Minibinder design against a Plasmodium bromodomain-containing protein

The target was a bromodomain-containing protein from Plasmodium, possibly a single domain of it. The site covered the start of the chain, a loop partway along it and a long helix near its end.

Target sequence: SFNKQWYLLANQIIQSLSKYEGGHIFEKLVDAKKQNCPDYYDVIKNPMSFSCVKTKLKKGQYGLPTEFIKDVQLIFDNCSLYNTSGSLVAITGKNIEAYFNNQLIVTGYNNFVTKANTINERLQKVEDENLE

The starting design, and first baseline, was a 74-residue helical minibinder: SERAEELMMLTTLANMLITQLRRAERARAESGSEEDDREIERVERRLELVRRFLAKLGVDVDIDYLRKKFALDD

This is the structural model for those sequences.
Amino acid sequence: SFNKQWYLLANQIIQSLSKYEGGHIFEKLVDAKKQNCPDYYDVIKNPMSFSCVKTKLKKGQYGLPTEFIKDVQLIFDNCSLYNTSGSLVAITGKNIEAYFNNQLIVTGYNNFVTKANTINERLQKVEDENLE
Amino acid sequence: SERAEELMMLTTLANMLITQLRRAERARAESGSEEDDREIERVERRLELVRRFLAKLGVDVDIDYLRKKFALDD
């Protein structure tokens, strides 16, 4: 089915991010004590990690292909927000973000995003016209 | 054919909406927020539209059938 196809690709992509150089930094949610980041959860209100995304994929908790993208992007956005520009963690996050964006193109994941958007726009147009 | 293409589009849309409905129902069960209730209503309204279009094409199915058909983890 349509959802099974992009779920398969999403699983492939998230696994490749975990294996990318430095990806382990983003695998689990930040432990503020162990990682000496006592203010992390004061700054980051919407934490996310590769393991969280993997769990949501396993449990079928994404309804649209863009929702997977938003969660993964949130990981990198949190990284840029918390970490000083030029730090190793910030640079690593930017490198993996660039790799992620390329994977969306080369795997064809973005084709499912486009198709979902087109179908949703047609449905929204029918709803707006109130053809009942 | 145009009928086959329309059926594929409607089937794809039903799949997407059932998954969104299950996600919204799960979220409501965890939080009980008004936003979750509004999302469920929005998705149910859209799913009813899809059911009506399928019926016009001669496919007479109800929502319970669609829930079973598009379960991700059977």
């Amino acid at each position: 089915s349509f959802n099974k196809q992009w779920y398969l690709l999403a699983n492939q992509i998230i696994q490749s991010l975990s294996k990318y150089e430095g990806g382990h930094i983003f695998e689990k949610l930040v432990d503020a004590k162990k990682q000496n980041c006592p203010d992390y959860y004061d700054v980051i209100k919407n934490p996310m990690s590769f393991s969280c995304v993997k769990t949501k994929l396993k449990k079928g908790q994404y309804g649209l292909p863009t929702e997977f993208i938003k969660d993964v992007q949130l990981i990198f956005d949190n990284c840029s927000l918390y970490n000083t520009s030029g730090s190793l963690v910030a640079i690593t996050g930017k490198n993996i973000e660039a790799y992620f964006n390329n994977q969306l193109i080369v795997t064809g994941y973005n084709n499912f995003v486009t198709k979902a958007n087109t179908i949703n726009e047609r449905l929204q147009k029918v709803e707006d016209e109130n053809l009942e | 054919s145009e009928r086959a293409e329309e059926l594929m589009m409607l089937t794809t849309l039903a799949n997407m909406l059932i998954t969104q409905l299950r996600r919204a129902e799960r979220a409501r069960a965890e939080s009980g927020s008004e936003e979750d209730d509004r999302e469920i209503e929005r998705v149910e309204r859209r799913l009813e539209l899809v059911r009506r279009f399928l019926a016009k094409l001669g496919v007479d199915v109800d929502i319970d059938y669609l829930r079973k058909k598009f379960a991700l983890d059977d």

The binder's first helix ran past target S1 to N3, the loop around target Q61, and target A116 to L123. Its second helix met target L123 to E127. Every mutation was made in the binder, on the baseline, the best design so far. All structures and effects were derived by comparing computed models, and none was measured.

Candidate 1. With M16->F, the baseline was matched as a predicted binder and stayed in place. Methionine in the first helix had rested against target F2 and A116, whereas phenylalanine lay against target Q61, Y62 and G63. The whole binder sat differently, so the tie did not show that a ring fitted the original spot.

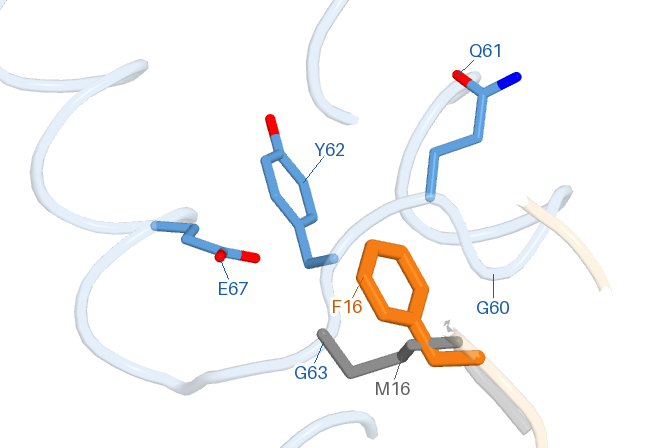
M16->F near target Q61, Y62 and G63, with the old side chain gray, the new one orange and target residues blue. Only one of the repeated predictions is pictured each time, with dashes for its possible hydrogen bonds; the discussion ignores those that don't recur across predictions.

Candidate 2. Relative to the baseline, N15->E did not appreciably alter the predicted association. Asparagine in the first helix had hydrogen-bonded to target S1 and N3. Glutamate kept the S1 bond and engaged the backbone of target F2 and N3, but these contacts brought no net gain, and it was not adopted.

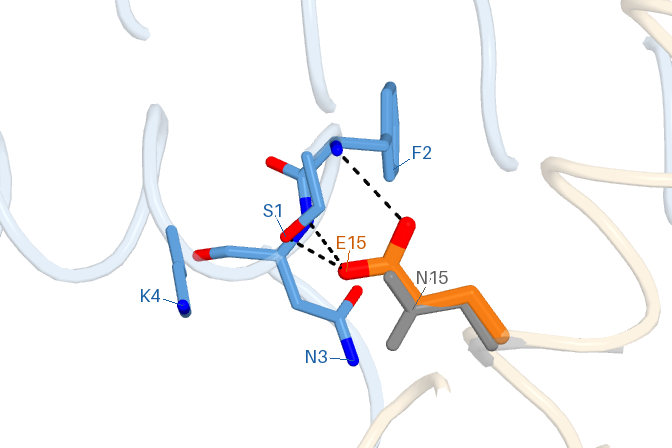
N15->E beside target S1, F2 and N3.

Candidate 3. For the binder carrying Q20->Y, the computed association was disfavored. Glutamine in the first helix had lain against target G63 and L64, and the variant could not be placed reliably. A rigid ring may have been too bulky so close to the loop.

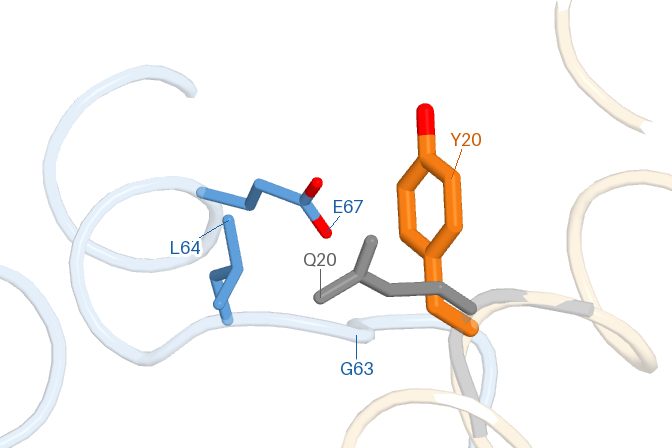
Q20->Y with target G63, L64 and E67.

Candidate 4. M9->S with M16->R weakened predicted binding and left the binder's position uncertain. These first-helix methionines had covered target I119 (M9) and target F2 and A116 (M16). A small polar residue and a charged one probably suited that hydrophobic surface poorly, though their effects could not be separated.

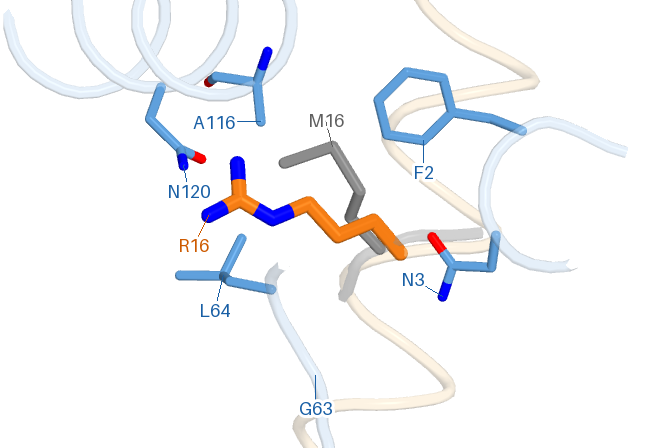
M16->R near target F2, A116 and N120.

Candidate 5. For the R45->Q variant, the predicted strength of binding shrank, and no dependable arrangement emerged. Arginine in the second helix had only grazed target E127. Its charge may have helped at a distance, but so slight a contact did not explain the loss.

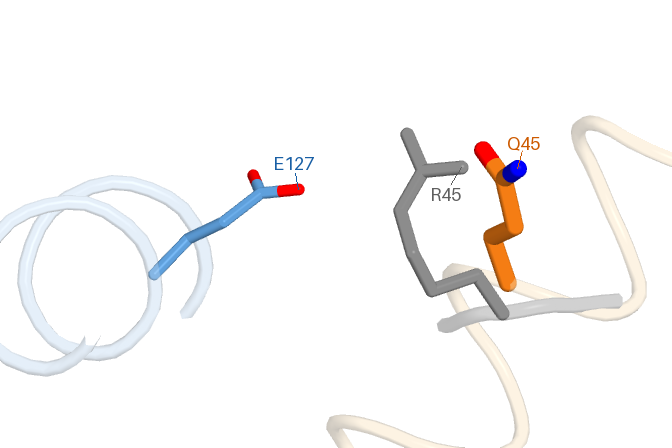
R45->Q near target E127.

Candidate 6. With E2->R and T19->N, the baseline remained the better predicted binder, and the variant's placement was unreliable. Both positions lay in the first helix. Binder E2 had no consistent target contact, while T19 had hydrogen-bonded to target N3 and touched target G63. That made T19->N the likelier cause, although it was never tested alone.

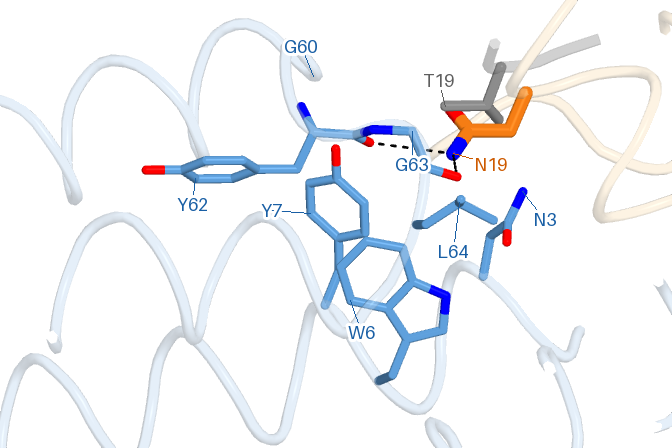
T19->N with target N3, Y62 and G63.

Candidate 7. Relative to the baseline, M16->H weakened the predicted association and gave no trustworthy model of the complex. Histidine, more polar and less flexible than methionine, was probably a poorer cover for target F2 and A116.

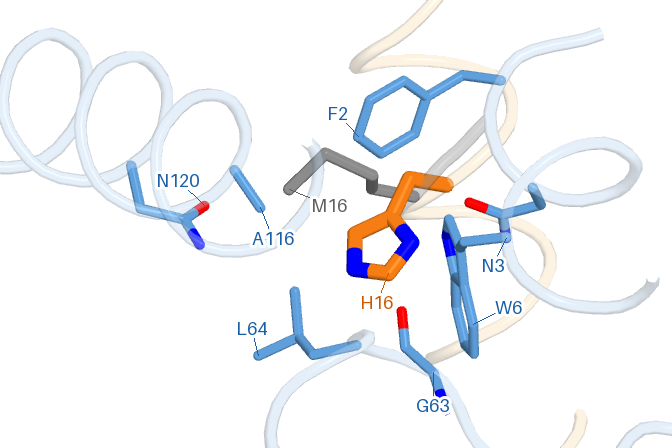
M16->H near target F2, A116 and N120.

Candidate 8. For the binder carrying N15->D, the computed association was favored, and it became the baseline. Aspartate kept the hydrogen bond to target S1 and bonded to the backbone of target F2 and N3. A carboxylate suits the exposed backbone amides at the start of a helix. Glutamate had made similar bonds without a gain, so the shorter, less mobile side chain probably mattered. Elsewhere, binder R26 traded contact with target Q61 for a bond to the target K59 backbone, binder L72 reached target K4, and binder T19 and Q20 left target G63 and L64, respectively.

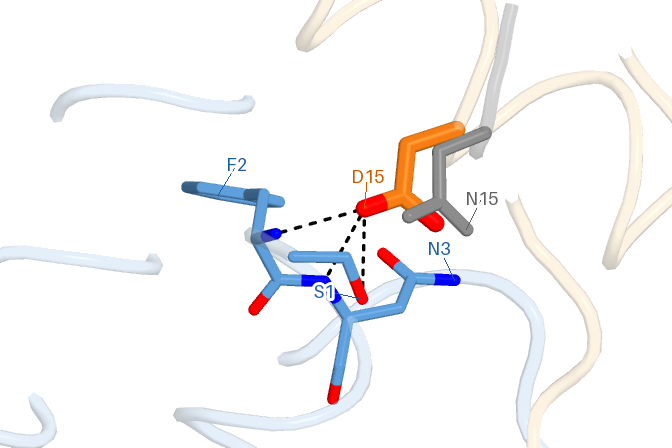
N15->D beside target S1, F2 and N3.

Candidate 9. R46->Y with L49->Q greatly weakened predicted binding, and the binder could not be positioned with confidence. In the second helix, R46 had leaned on target L123, hydrogen-bonded to target Q124 and formed a salt bridge with target E127. L49 had touched that glutamate in the starting design. Lost contacts, the added ring or the polar replacement for leucine could each have contributed.

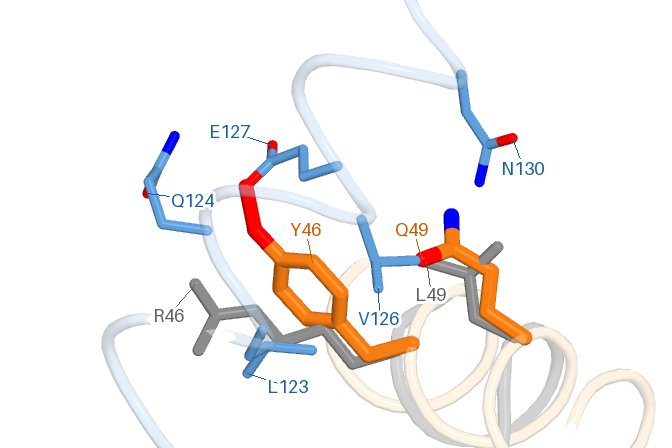
R46->Y and L49->Q with target L123, Q124, V126 and E127.

Candidate 10. For the R26->N variant, the predicted strength of binding persisted, and the baseline was retained. Arginine in the first helix had bonded to the backbone of target K59, a residue the shorter asparagine only brushed. That bond appeared to be worth little.

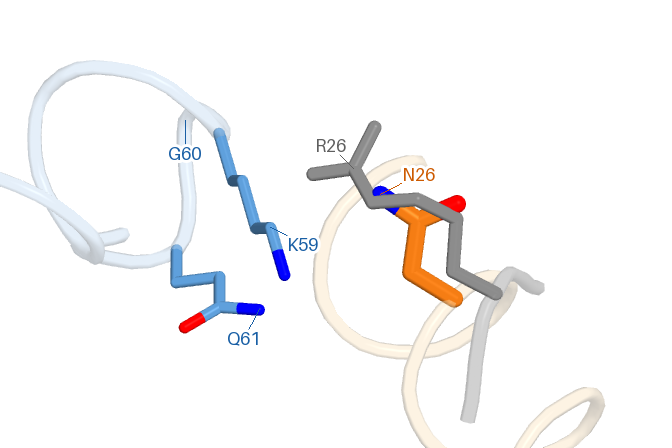
R26->N near target K59, G60 and Q61.

Candidate 11. With M16->N, the baseline remained by far the better predicted binder, and the variant's placement was in doubt. A short, polar amide presumably could not replace methionine against target F2 and A116. Together with the histidine result, this pointed to a need for a nonpolar side chain.

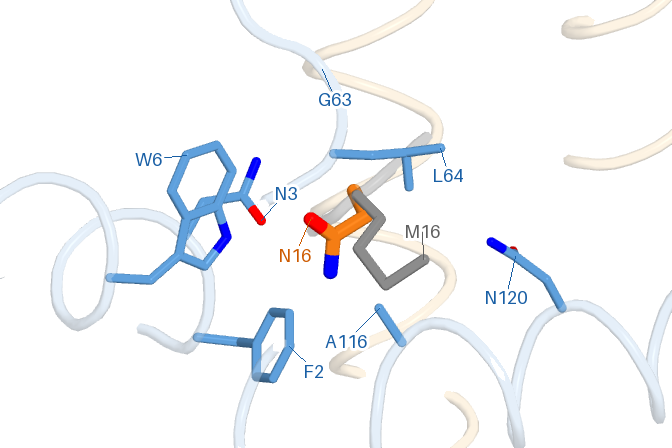
M16->N near target F2, A116 and N120.

Candidate 12. Relative to the baseline, R23->I greatly strengthened the predicted association and was carried forward. Arginine in the first helix had touched target Q61 and formed a salt bridge with target E67. Isoleucine gave up the bridge and nestled against target G60, Q61 and Y62. A compact hydrophobic fit to the loop seemed to outweigh the charge pair, even though binder R26 now sat near the like charge of target K59.

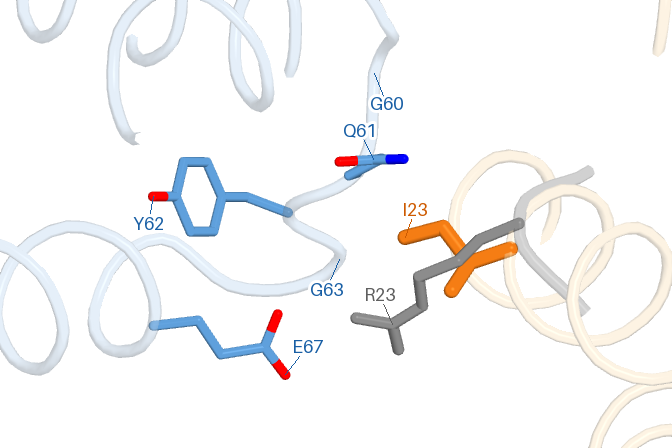
R23->I with target G60, Q61, Y62 and E67.

Candidate 13. For the binder carrying I23->L, the computed association was strongly disfavored. Leucine kept target Q61 and Y62 but missed G60, while binder Q20 and F70 lost touch with target G63 and S1, respectively. Since the two residues are isomers, shape was the likely difference: isoleucine branches closer to the backbone.

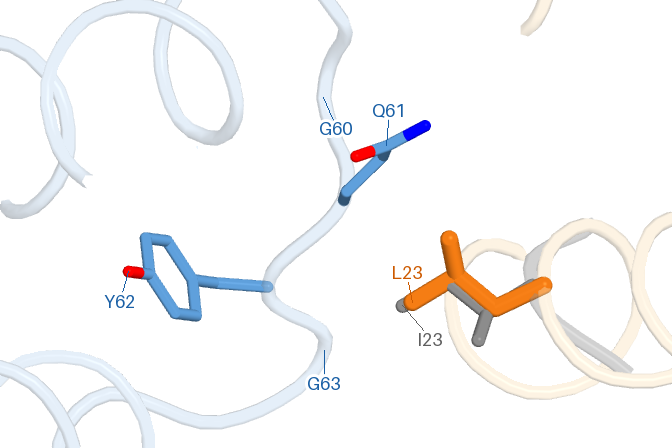
I23->L against target G60, Q61 and Y62.

Candidate 14. D73->L left predicted binding essentially unchanged and was not adopted. Aspartate in the binder's tail had no lasting target contact, whereas leucine reached target K59 and G60. The like-charge approach of binder R26 to target K59 also vanished, yet the changes brought no net benefit.

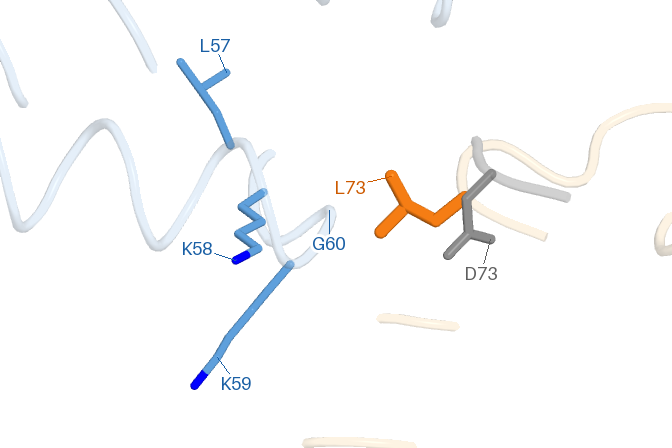
D73->L near target K59 and G60.

Candidate 15. For the R46->G variant, the predicted strength of binding held, and the baseline kept its arginine. Glycine lost the bonds to target Q124 and E127 and scarcely met target L123. Meanwhile, binder M16 gained target I119 and binder R26 eased away from the charge of target K59, which may have compensated. The tie suggested that losing arginine was not enough to explain candidate 9.

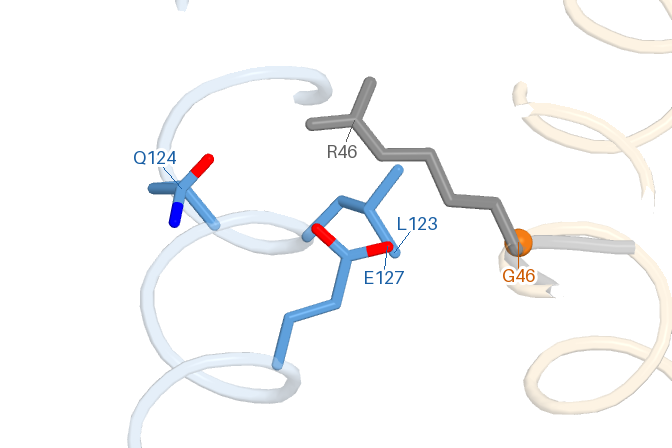
R46->G with target L123, Q124 and E127.

Candidate 16. With Q20->P and L72->M, the baseline remained much the better predicted binder, and the variant had no reliable placement. Q20 had touched target G63, and L72 in the tail had lain against target N3, K4 and Y7. Proline probably disrupted the first helix, but a cost from the methionine could not be excluded.

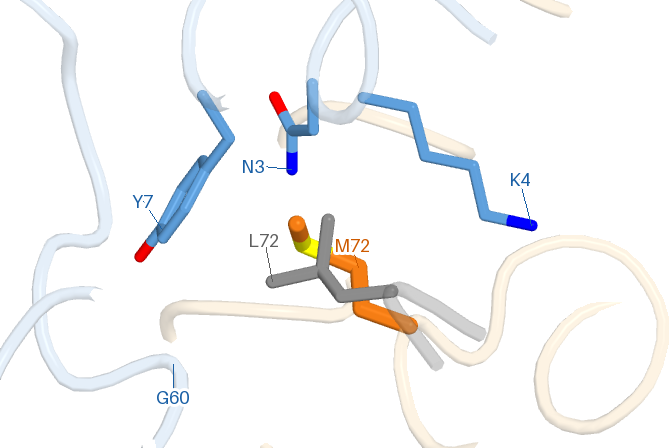
L72->M near target N3, K4 and Y7.

Candidate 17. Relative to the baseline, Q20->N with A71->L greatly weakened the predicted association. The shorter asparagine hardly reached target G63. In the tail, alanine had skimmed target K4, while leucine found no regular partner, and neighboring F70 and L72 lost target S1 and N3, respectively. Either mutation could have loosened the fit.

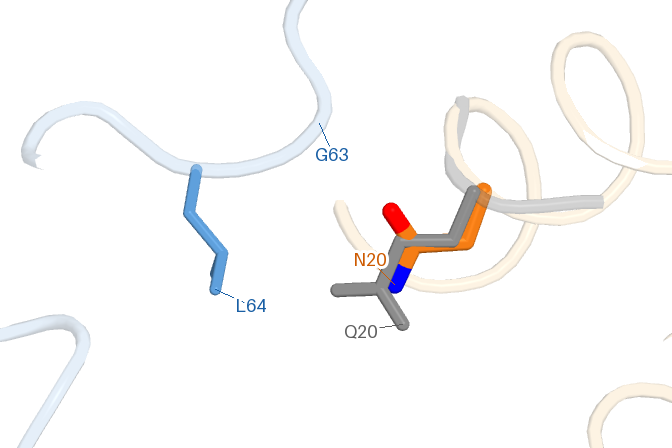
Q20->N near target G63 and L64.

Candidate 18. For the binder carrying M8->D and T12->V, the computed association was favored, and both first-helix mutations were kept. M8 had made no sustained target contact, whereas aspartate formed a salt bridge with target K115. Valine touched target F2 and I119 as threonine had, with a methyl in place of the hydroxyl, plausibly a better match for those nonpolar partners. Binder M16 also gained target I119, and binder R26 drew away from the charge of target K59. Neither mutation could be credited alone.

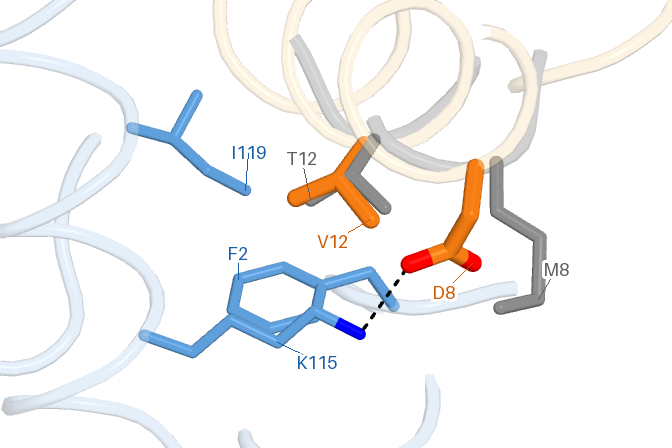
M8->D and T12->V with target F2, K115 and I119.

The best design carried M8->D, T12->V, N15->D and R23->I. Its interface was modelled with confidence, and it was predicted to bind far better than the starting design.

Final sequence: SERAEELDMLTVLADMLITQLRIAERARAESGSEEDDREIERVERRLELVRRFLAKLGVDVDIDYLRKKFALDD

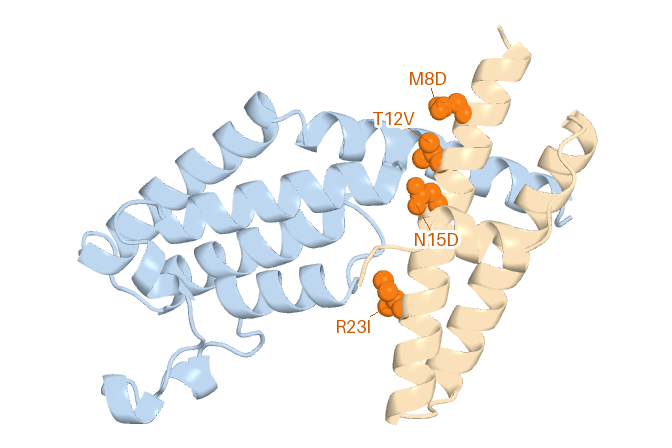
The final complex, with the target pale blue, the binder pale orange and side chains that differ from the start as orange spheres.

The predictions favored an interface carried mainly by the binder's first helix. Nonpolar M9, V12, L13 and M16 covered the patch formed by target F2, A116, I119 and L123. Aspartate at position 15 engaged the start of the target chain, which may be less exposed if the full protein extends further. Isoleucine at position 23 fitted target G60 to Y62 and gave the largest single gain. Aspartate at position 8, facing target K115, was favored in combination with V12.

The predictions argued against polar residues at binder position 16, leucine at 23, tyrosine at 20 and glutamine at 45. They also supported keeping T19, Q20, L49, A71 and L72, though the evidence came mostly from paired mutations. Binder R26 and R46 could each be replaced without predicted loss despite their polar bonds, and a new contact at position 73 added nothing. Overall, the models favored closely fitted nonpolar side chains with short acidic residues beside them.